Designing a nanobody against a blue copper domain

How does a binder hold a surface that is partly greasy and partly charged? At this site on the blue (type 1) copper domain-containing protein from Egicoccus halophilus, strands bearing valine, isoleucine and threonine lie beside loops rich in arginine and acidic residues. A partner has to cover the nonpolar groups without stranding the charges.

The target sequence was: MLVVLGILAAGTAGCSGTGATDAHVMMSGELRFEPTTMEIPAGGTVTWRNDGQRPHTVTAIDRERDATGAFDSGEIIGTGTFSHTFDTPGTYVYHCEFHGRSEMVGIIEVTP

The starting nanobody was: EVQLVESGGGLVQAGGSLRLSCVASGITVSGRPLAWYRQPPGNERDWVATIAGDIIIYADSVKGRFTVSRDNAKNTLYLQMNSLEPEDTATYYCWDYKNEIWGQGTLVTVSS

The two are predicted to dock like this:
């Protein structure tokens, strides 16, 4: 039995139009972060949710694809989540340690 | 209207070099998250490289041989491809993460 409460909540009438201080990224069995790029203001929080198909990580990387330590979820299994609050403006590139060598990368742009 | 137009493809012998261009309109390439992808004949699109802010990351198969750069005055993203191999044969696309659009592609054929 599929529980669609989350879908119905998303389908509520009324456009809030609120700015994204709490943004969401899905990690899919298609080996993608959805959306791949996210723009948030400084102080904003991003929450990654796994769709339950494959294990993933959210690991910040530098241009050599080495972990920077800016954020790192560790392994997220099932429908687990990871959240991180970005205080410093800048561009943050991250990947999944399991799938990033192929194409599972994401980008957070933090505005001042 | 956002448009990406790739060019510079052609036939080249193995070991050769080509430089591809992606001319953008409707967006400014400076600082913008962009990517190169390629689609070998009869295969799925493969990620090649991503540039976001100051960070450029490459797929392992092209690292050390391919270089991404931008010319902000010409609003153009480049892909310099050196030491080309027959396995690099593909239609090459640029990708705009923010609008989720592709260019029309440019064909690169590497003969042995």
């Amino acid at each position: 039995m599929l529980v669609v409460l989350g879908i119905l909540a998303a389908g509520t009438a009324g456009c809030s139009g609120t700015g994204a201080t709490d943004a969401h990224v899905m990690m899919s069995g298609e080996l993608r972060f959805e959306p791949t790029t996210m723009e948030i203001p400084a102080g904003g929080t991003v929450t990654w949710r796994n769709d339950g198909q494959r294990p993933h990580t959210v690991t910040a990387i530098d241009r050599e694809r080495d972990a920077t330590g800016a954020f790192d979820s560790g392994e997220i299994i099932g429908t687990g989540t990871f959240s991180h609050t970005f205080d410093t403006p800048g561009t943050y590139v991250y990947h999944c340690e399991f799938h990033g060598r192929s194409e599972m990368v994401g980008i957070i742009e933090v505005t001042p | 209207e956002v448009q990406l137009v790739e060019s510079g493809g052609g036939l080249v012998q193995a070991g050769g070099s080509l430089r591809l261009s992606c001319v953008a309109s409707g967006i400014t390439v400076s600082g913008r998250p962009l990517a190169w992808y390629r689609q070998p004949p009869g295969n799925e699109r493969d990620w090649v490289a991503t540039i976001a802010g100051d960070i450029i990351i490459y797929a392992d198969s092209v690292k050390g041989r391919f270089t991404v750069s931008r010319d902000n005055a010409k609003n153009t993203l480049y892909l310099q491809m050196n030491s080309l191999e027959p396995e690099d044969t593909a239609t090459y696309y640029c990708w705009d993460y923010k609008n989720e659009i592709w260019g029309q592609g440019t064909l690169v054929t590497v003969s042995s």

All structures and binding outcomes here were computed, and none was measured in an experiment. Residues are numbered sequentially along each chain, not by an antibody scheme.

In the starting model, the binder's CDR2 lay against the target's Arg63, Arg65 and nearby strands, while CDR1 and CDR3 met the target around Ile107 and Glu109. Every mutation was in the binder, and each design was built on and compared with the best design so far.

Tyr97Leu + Lys98Gln, both in CDR3, was predicted to bind much more weakly. Tyr97 had rested on the target's Thr36, Thr37 and Ile107, and Lys98 had formed a salt bridge with its Glu109. Neutral glutamine cannot make that ion pair, which may have mattered, but the model found no reliable binding arrangement and the two mutations could not be separated.

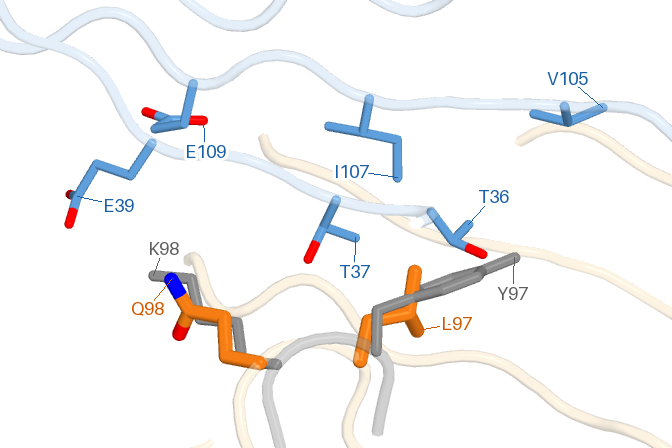
Tyr97Leu + Lys98Gln near the target's Thr37, Ile107 and Glu109, with old side chains in gray, new ones in orange and target residues in blue. The close-ups each come from a single predicted structure, whose polar contacts are dashed; a bond that most other predictions lack is treated as absent in the text.

Gly31Ala + Pro33Arg + Asp54Arg was expected to reduce affinity sharply. In CDR1, Gly31 had grazed the target's Glu109 and Pro33 had sat against its Ile107 and Glu109. In CDR2, Asp54 had made a backbone hydrogen bond to the target's Arg63. No dependable complex emerged, perhaps because one arginine displaced a compact ring and the other brought like charges together.

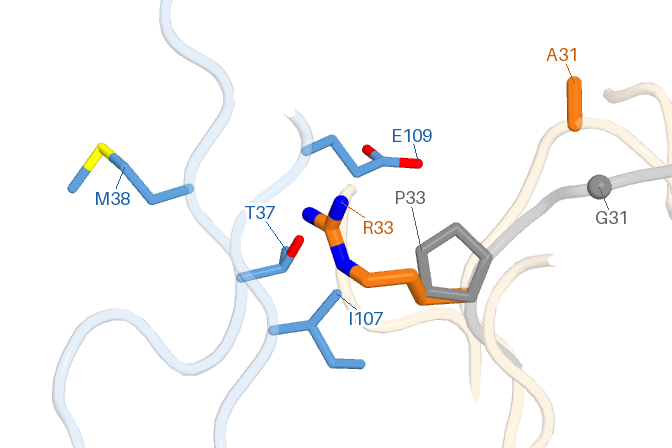
Pro33Arg + Gly31Ala, overlaid on the earlier pose, near the target's Ile107 and Glu109.

For Gly53Tyr + Tyr97Thr, the prediction was far weaker binding, with the nanobody's position left uncertain. Gly53 in CDR2 had only brushed the target's Thr91, so there may have been little room for a ring. Threonine also offered less surface than Tyr97 had laid on the target's Thr36, Thr37 and Ile107.

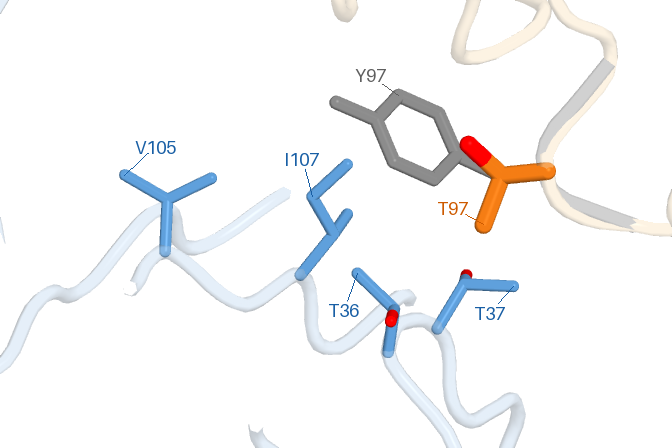
Tyr97Thr, overlaid on the earlier pose, beside the target's Thr36, Thr37 and Ile107.

Pro33Val + Asp54Arg + Ile55Gly was expected to cause a large loss of affinity. Ile55 in CDR2 had lain against the target's Arg63 and Val93, and glycine left no side chain to do so. With Pro33 and Asp54 also replaced and no credible complex to inspect, the cause stayed open.

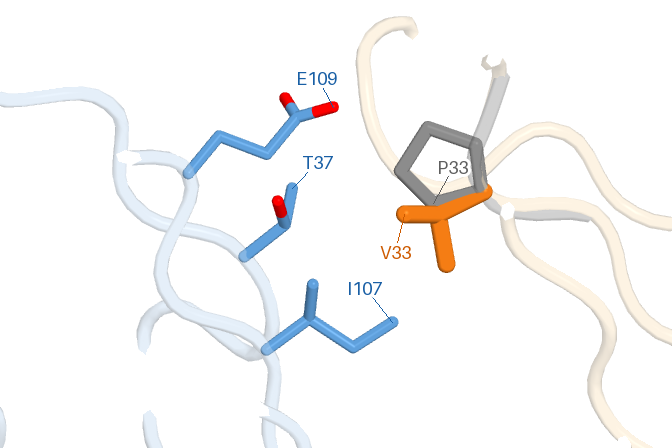
Pro33Val, overlaid on the earlier pose, near the target's Thr37, Ile107 and Glu109.

Gly53Gln + Ala59Thr, both in CDR2, was predicted to bind more weakly. Gln53 made fuller contact with the target's Thr91 than glycine had, while Thr59, like alanine, only skimmed the target's Arg65. These contacts did not explain the decline, and the starting nanobody remained the best design so far.

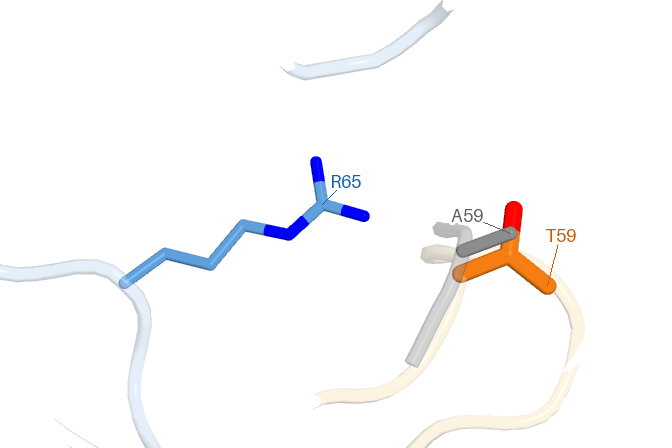
Ala59Thr beside the target's Arg65.

Tyr58Phe + Ala59Gly + Trp95Lys was expected to enhance affinity, and all three mutations were carried forward. Phe58 kept the backbone hydrogen bond to the target's Arg65, which needs no tyrosine hydroxyl. Gly59 stayed at the fringe of that arginine, and position 95 in CDR3 had no consistent target contact before or after. The contacts thus gave no reason for the gain, and no single mutation could be credited.

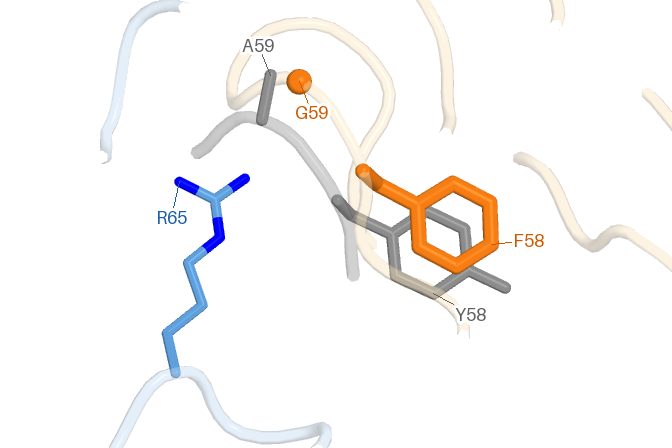
Tyr58Phe + Ala59Gly beside the target's Arg65.

Pro33Ile, on its own, was predicted to weaken binding greatly. Proline had fitted against the target's Ile107 and Glu109, whereas isoleucine gave no convincing complex. Both are nonpolar, so proline's compact shape or its restraint on the CDR1 backbone probably mattered more than greasiness.

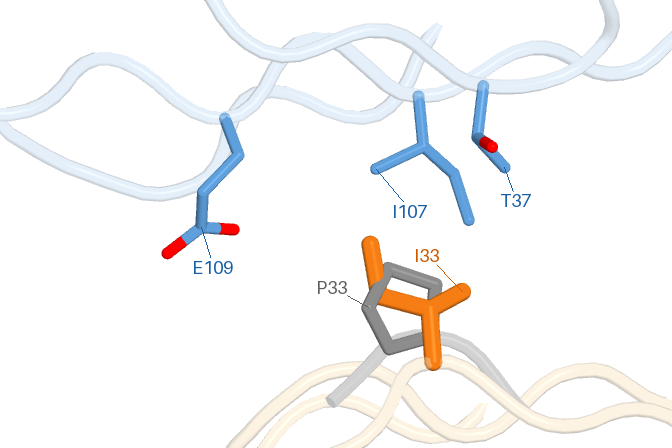
Pro33Ile near the target's Thr37, Ile107 and Glu109.

With Ile55Gly alone, affinity was expected to fall steeply. The side chain that had covered the target's Val93 and leaned on its Arg63 was gone, and the model could no longer place the nanobody reliably. Nonpolar bulk seemed to be needed here, although glycine may also have loosened the loop.

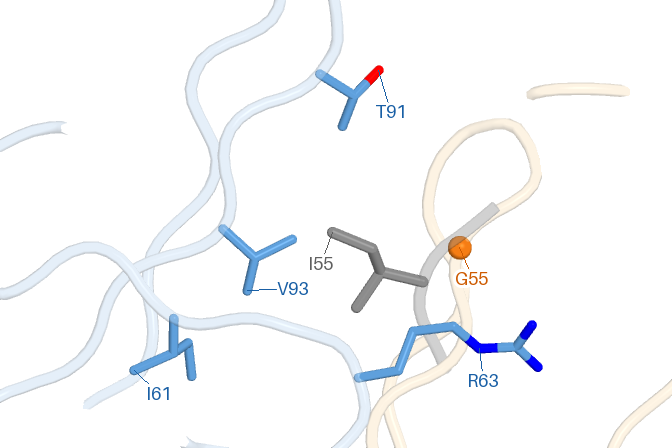
Ile55Gly among the target's Ile61, Arg63, Thr91 and Val93.

Ile55Met was predicted to bind more tightly and became the best design so far. Methionine kept the contacts with the target's Arg63 and Val93 and also reached its Ile61 and Asp62. A longer, unbranched and flexible chain plausibly followed this surface better. In the framework, the binder's Lys63 regained a salt bridge to the target's Glu64 seen in the starting model, while the binder's Trp47 lost contact with the target's Ser102.

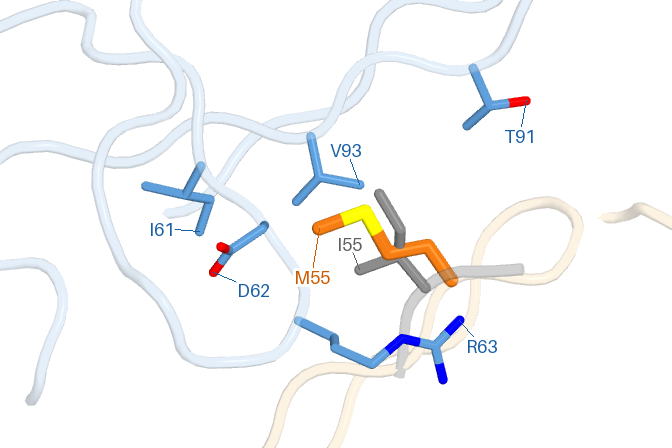
Ile55Met among the target's Ile61, Asp62, Arg63 and Val93.

Pro33Val, now as a single mutation, was expected to reduce affinity greatly. Valine still touched the target's Ile107 and Glu109, but other contacts shifted. The binder's Met55 left the target's Ile61, its Tyr97 left the target's Ile107, and its Lys98 traded the target's Glu109 for Glu39. Proline may therefore have been setting the position of the surrounding loops.

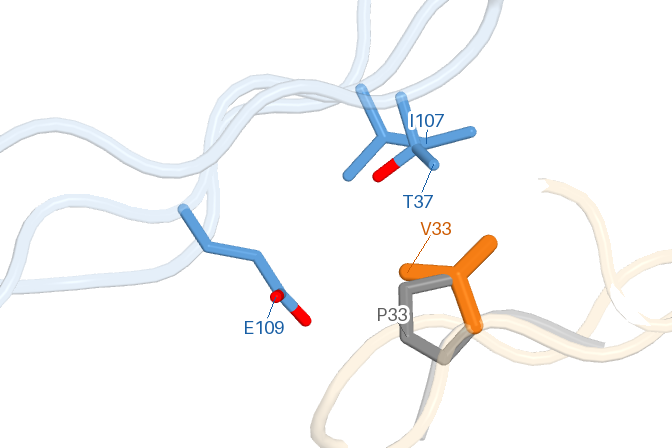
Pro33Val near the target's Thr37, Ile107 and Glu109.

Gly53Asn + Ile57Asp was predicted to bind far more weakly and yielded no trustworthy complex. Ile57 in CDR2 had nestled against the target's Arg63, Arg65 and Val105. Aspartate might seem a natural partner for arginines, but their stems are hydrocarbon, and burying a carboxylate is costly. Asparagine, replacing glycine near the target's Thr91, could also have contributed.

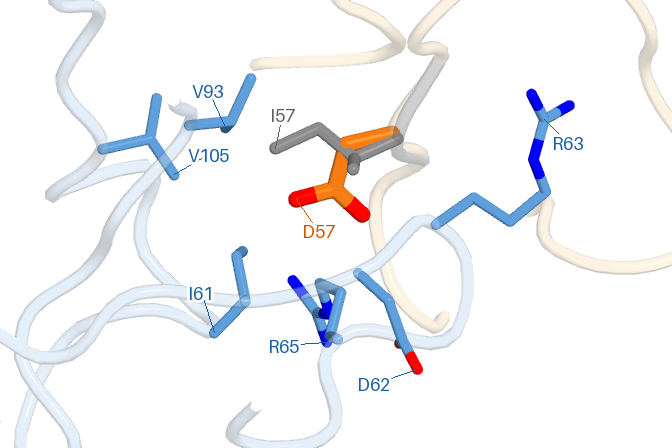
Ile57Asp, overlaid on the earlier pose, near the target's Arg63, Arg65 and Val105.

Ala52Gly + Tyr97Leu was expected to enhance affinity, and both mutations were kept. Ala52 in CDR2 had pressed on the target's Ile107, while glycine only lightly touched its Thr91, Val93 and Ile107. Leu97 likewise met the target's Thr36, Thr37 and Ile107 more lightly than tyrosine had. The binder's Lys98, however, now lay on the target's Thr37 and paired with its Glu39 as well as Glu109. Smaller side chains may have let the loops settle differently. Since leucine was tolerated here, the earlier loss with Tyr97Leu + Lys98Gln pointed toward the glutamine, though the backgrounds differed.

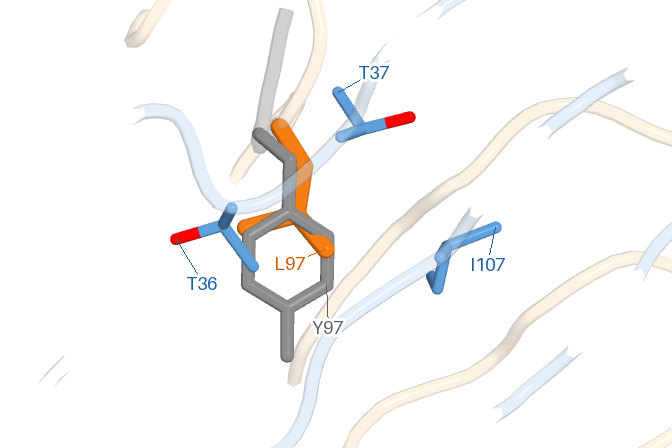
Tyr97Leu beside the target's Thr36, Thr37 and Ile107.

Much weaker binding was predicted for Gly53Arg + Met55Ile, which had no well-defined placement. It gave up methionine's fit against the target's Asp62, Arg63 and Val93 and put a long, charged chain near its Thr91. Isoleucine had supported a complex in earlier designs, making the arginine the likelier main cause.

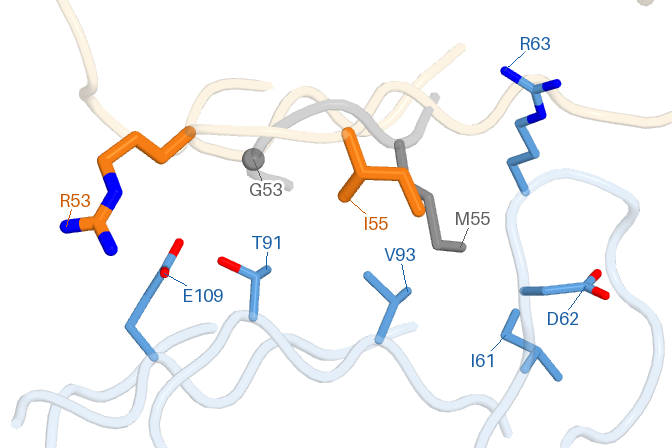
Met55Ile + Gly53Arg near the target's Asp62, Arg63, Thr91 and Val93.

Asp54Trp + Met55Trp was expected to reduce affinity severely. The old residues had supplied a backbone hydrogen bond to the target's Arg63 and contacts with its Asp62, Arg63 and Val93. The model settled on no clear complex, possibly because adjacent rigid indole rings were too bulky for this space.

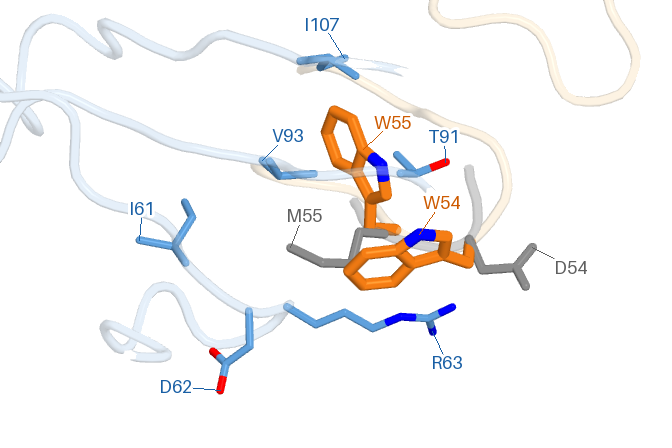
Met55Trp + Asp54Trp near the target's Asp62, Arg63 and Val93.

Ile57Asp + Phe58Tyr was predicted to bind much more weakly, with no secure binding arrangement. Ile57 had by then been lying against the target's Ile61, Arg63 and Arg65. Tyrosine at 58 had made the same backbone hydrogen bond to that Arg65 as phenylalanine, so suspicion fell mainly on the aspartate.

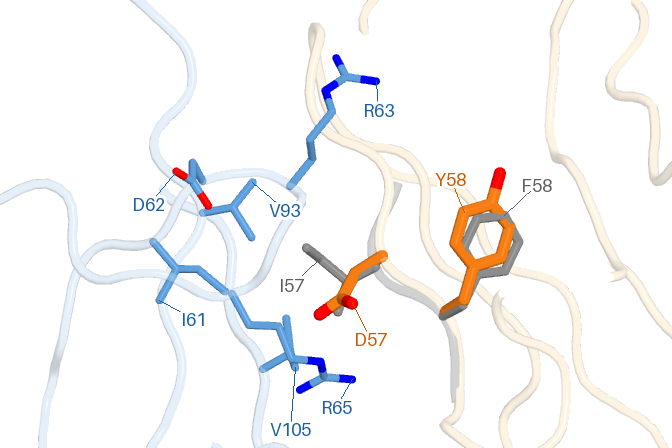
Ile57Asp + Phe58Tyr, overlaid on the earlier pose, near the target's Ile61, Arg63 and Arg65.

Thr50Val + Phe58Trp, both in CDR2, was expected to lower affinity substantially. Val50 kept threonine's contact with the target's Val105 and added its Ile107, but Trp58 lost the backbone hydrogen bond and scarcely reached the target's Arg65. The binder's Pro33 also came away from the target's Ile107 and Glu109, and its framework Tyr37 lost a hydrogen bond to the target's Glu103. A local gain in contact apparently could not offset the wider disruption.

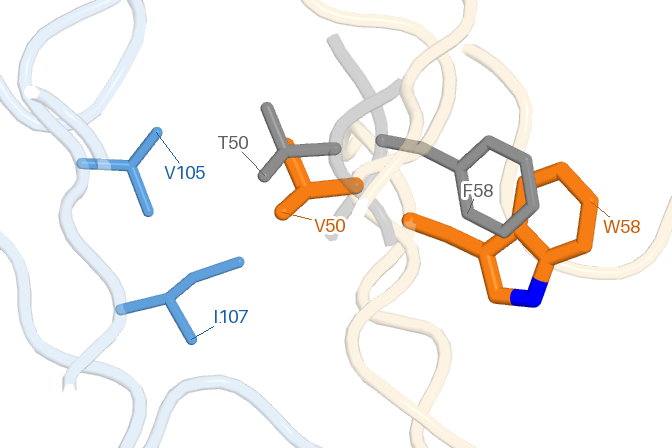
Thr50Val + Phe58Trp, with the target's Val105 and Ile107.

For Met55Gly + Lys98Asp, binding was predicted to be far weaker, and the complex was unresolved. Glycine removed the side chain lying on the target's Asp62, Arg63 and Val93, while aspartate put a negative charge where lysine had bridged the target's Glu39 and Glu109. Either could plausibly have been enough.

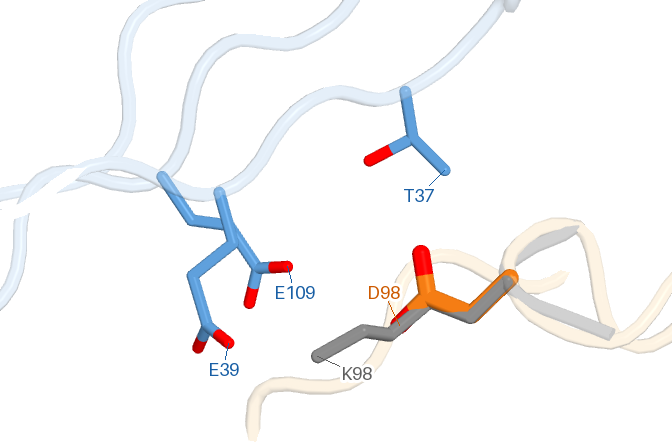
Lys98Asp, overlaid on the earlier pose, near the target's Thr37, Glu39 and Glu109.

Gly52Leu by itself was expected to bring a large drop in affinity. Glycine had sat just within reach of the target's Thr91, Val93 and Ile107, and with leucine the model found no firm placement. Given that alanine had been accommodated, the space probably admitted only very small residues.

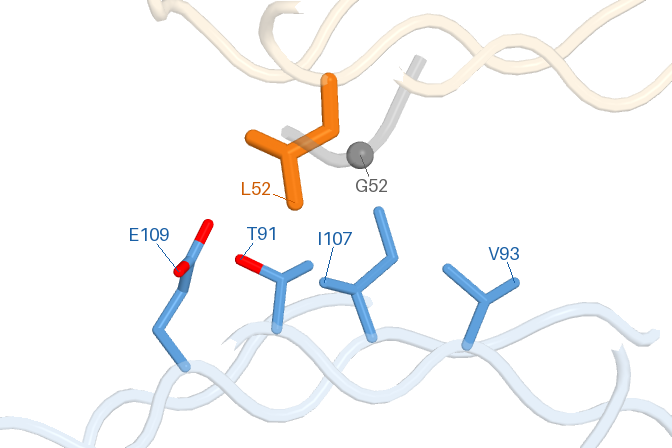
Gly52Leu near the target's Thr91, Val93 and Ile107.

Ile56Asp + Ile57Asp + Lys98His was predicted to bind far more weakly, again without a reliable complex. Ile56 in CDR2 had only grazed the target's Arg63, but Ile57 had covered its Ile61, Arg63 and Arg65. Histidine, shorter and mostly neutral, was also unlikely to sustain lysine's salt bridges to the target's Glu39 and Glu109.

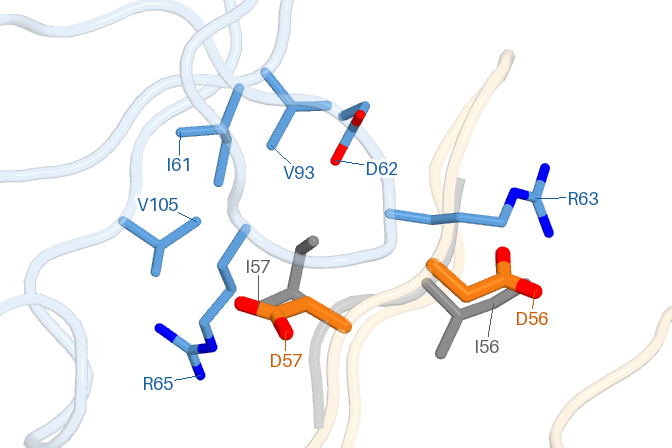
Ile57Asp + Ile56Asp, overlaid on the earlier pose, near the target's Ile61, Arg63 and Arg65.

The best design overall carried Ala52Gly + Ile55Met + Tyr58Phe + Ala59Gly + Trp95Lys + Tyr97Leu. It was predicted to bind much more tightly than the starting nanobody, with a confidently modelled interface.

Its sequence was: EVQLVESGGGLVQAGGSLRLSCVASGITVSGRPLAWYRQPPGNERDWVATIGGDMIIFGDSVKGRFTVSRDNAKNTLYLQMNSLEPEDTATYYCKDLKNEIWGQGTLVTVSS

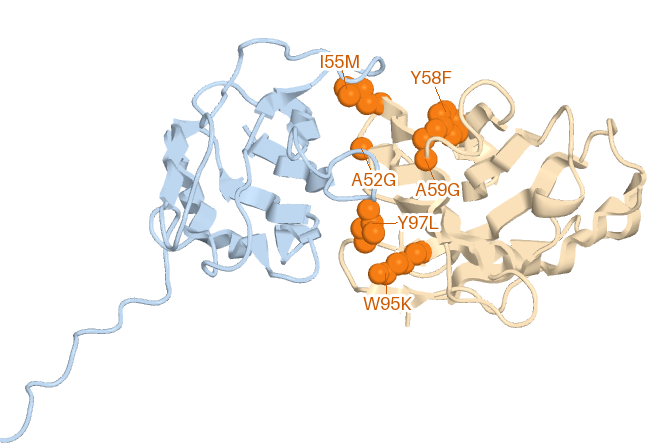
The whole final complex, with the target in pale blue, the binder in pale orange and side chains that differ from the start as orange spheres.

So what did this target want from a binder? The predictions favored nonpolar CDR2 side chains, with flexible Met55 on the target's Asp62, Arg63 and Val93, and Ile57 on its Ile61, Arg63 and Arg65. On either side, the binder's Asp54 and Phe58 made backbone hydrogen bonds to those arginines. They also favored proline at binder position 33, against the target's Thr37, Ile107 and Glu109, and a positive Lys98 between the target's Glu39 and Glu109, although that lysine was never changed alone. The binder's Thr50 and Trp47 covered the target's Val105, its Tyr37 hydrogen-bonded to the target's Glu103, and its Asp60 paired with the target's Arg101, but those three framework residues were never varied.

The clearest things to avoid in the binder, from single mutations, were valine or isoleucine at 33, glycine at 55 and leucine at 52. Evidence from combined mutations also argued against aspartate at 57, any enlargement of Gly53, tryptophan at 54, 55 or 58, and loss of the positive charge at 98. Overall, the predictions favored small residues where CDR2 approached the strands, nonpolar cover beside the arginines, and a lysine facing the glutamates.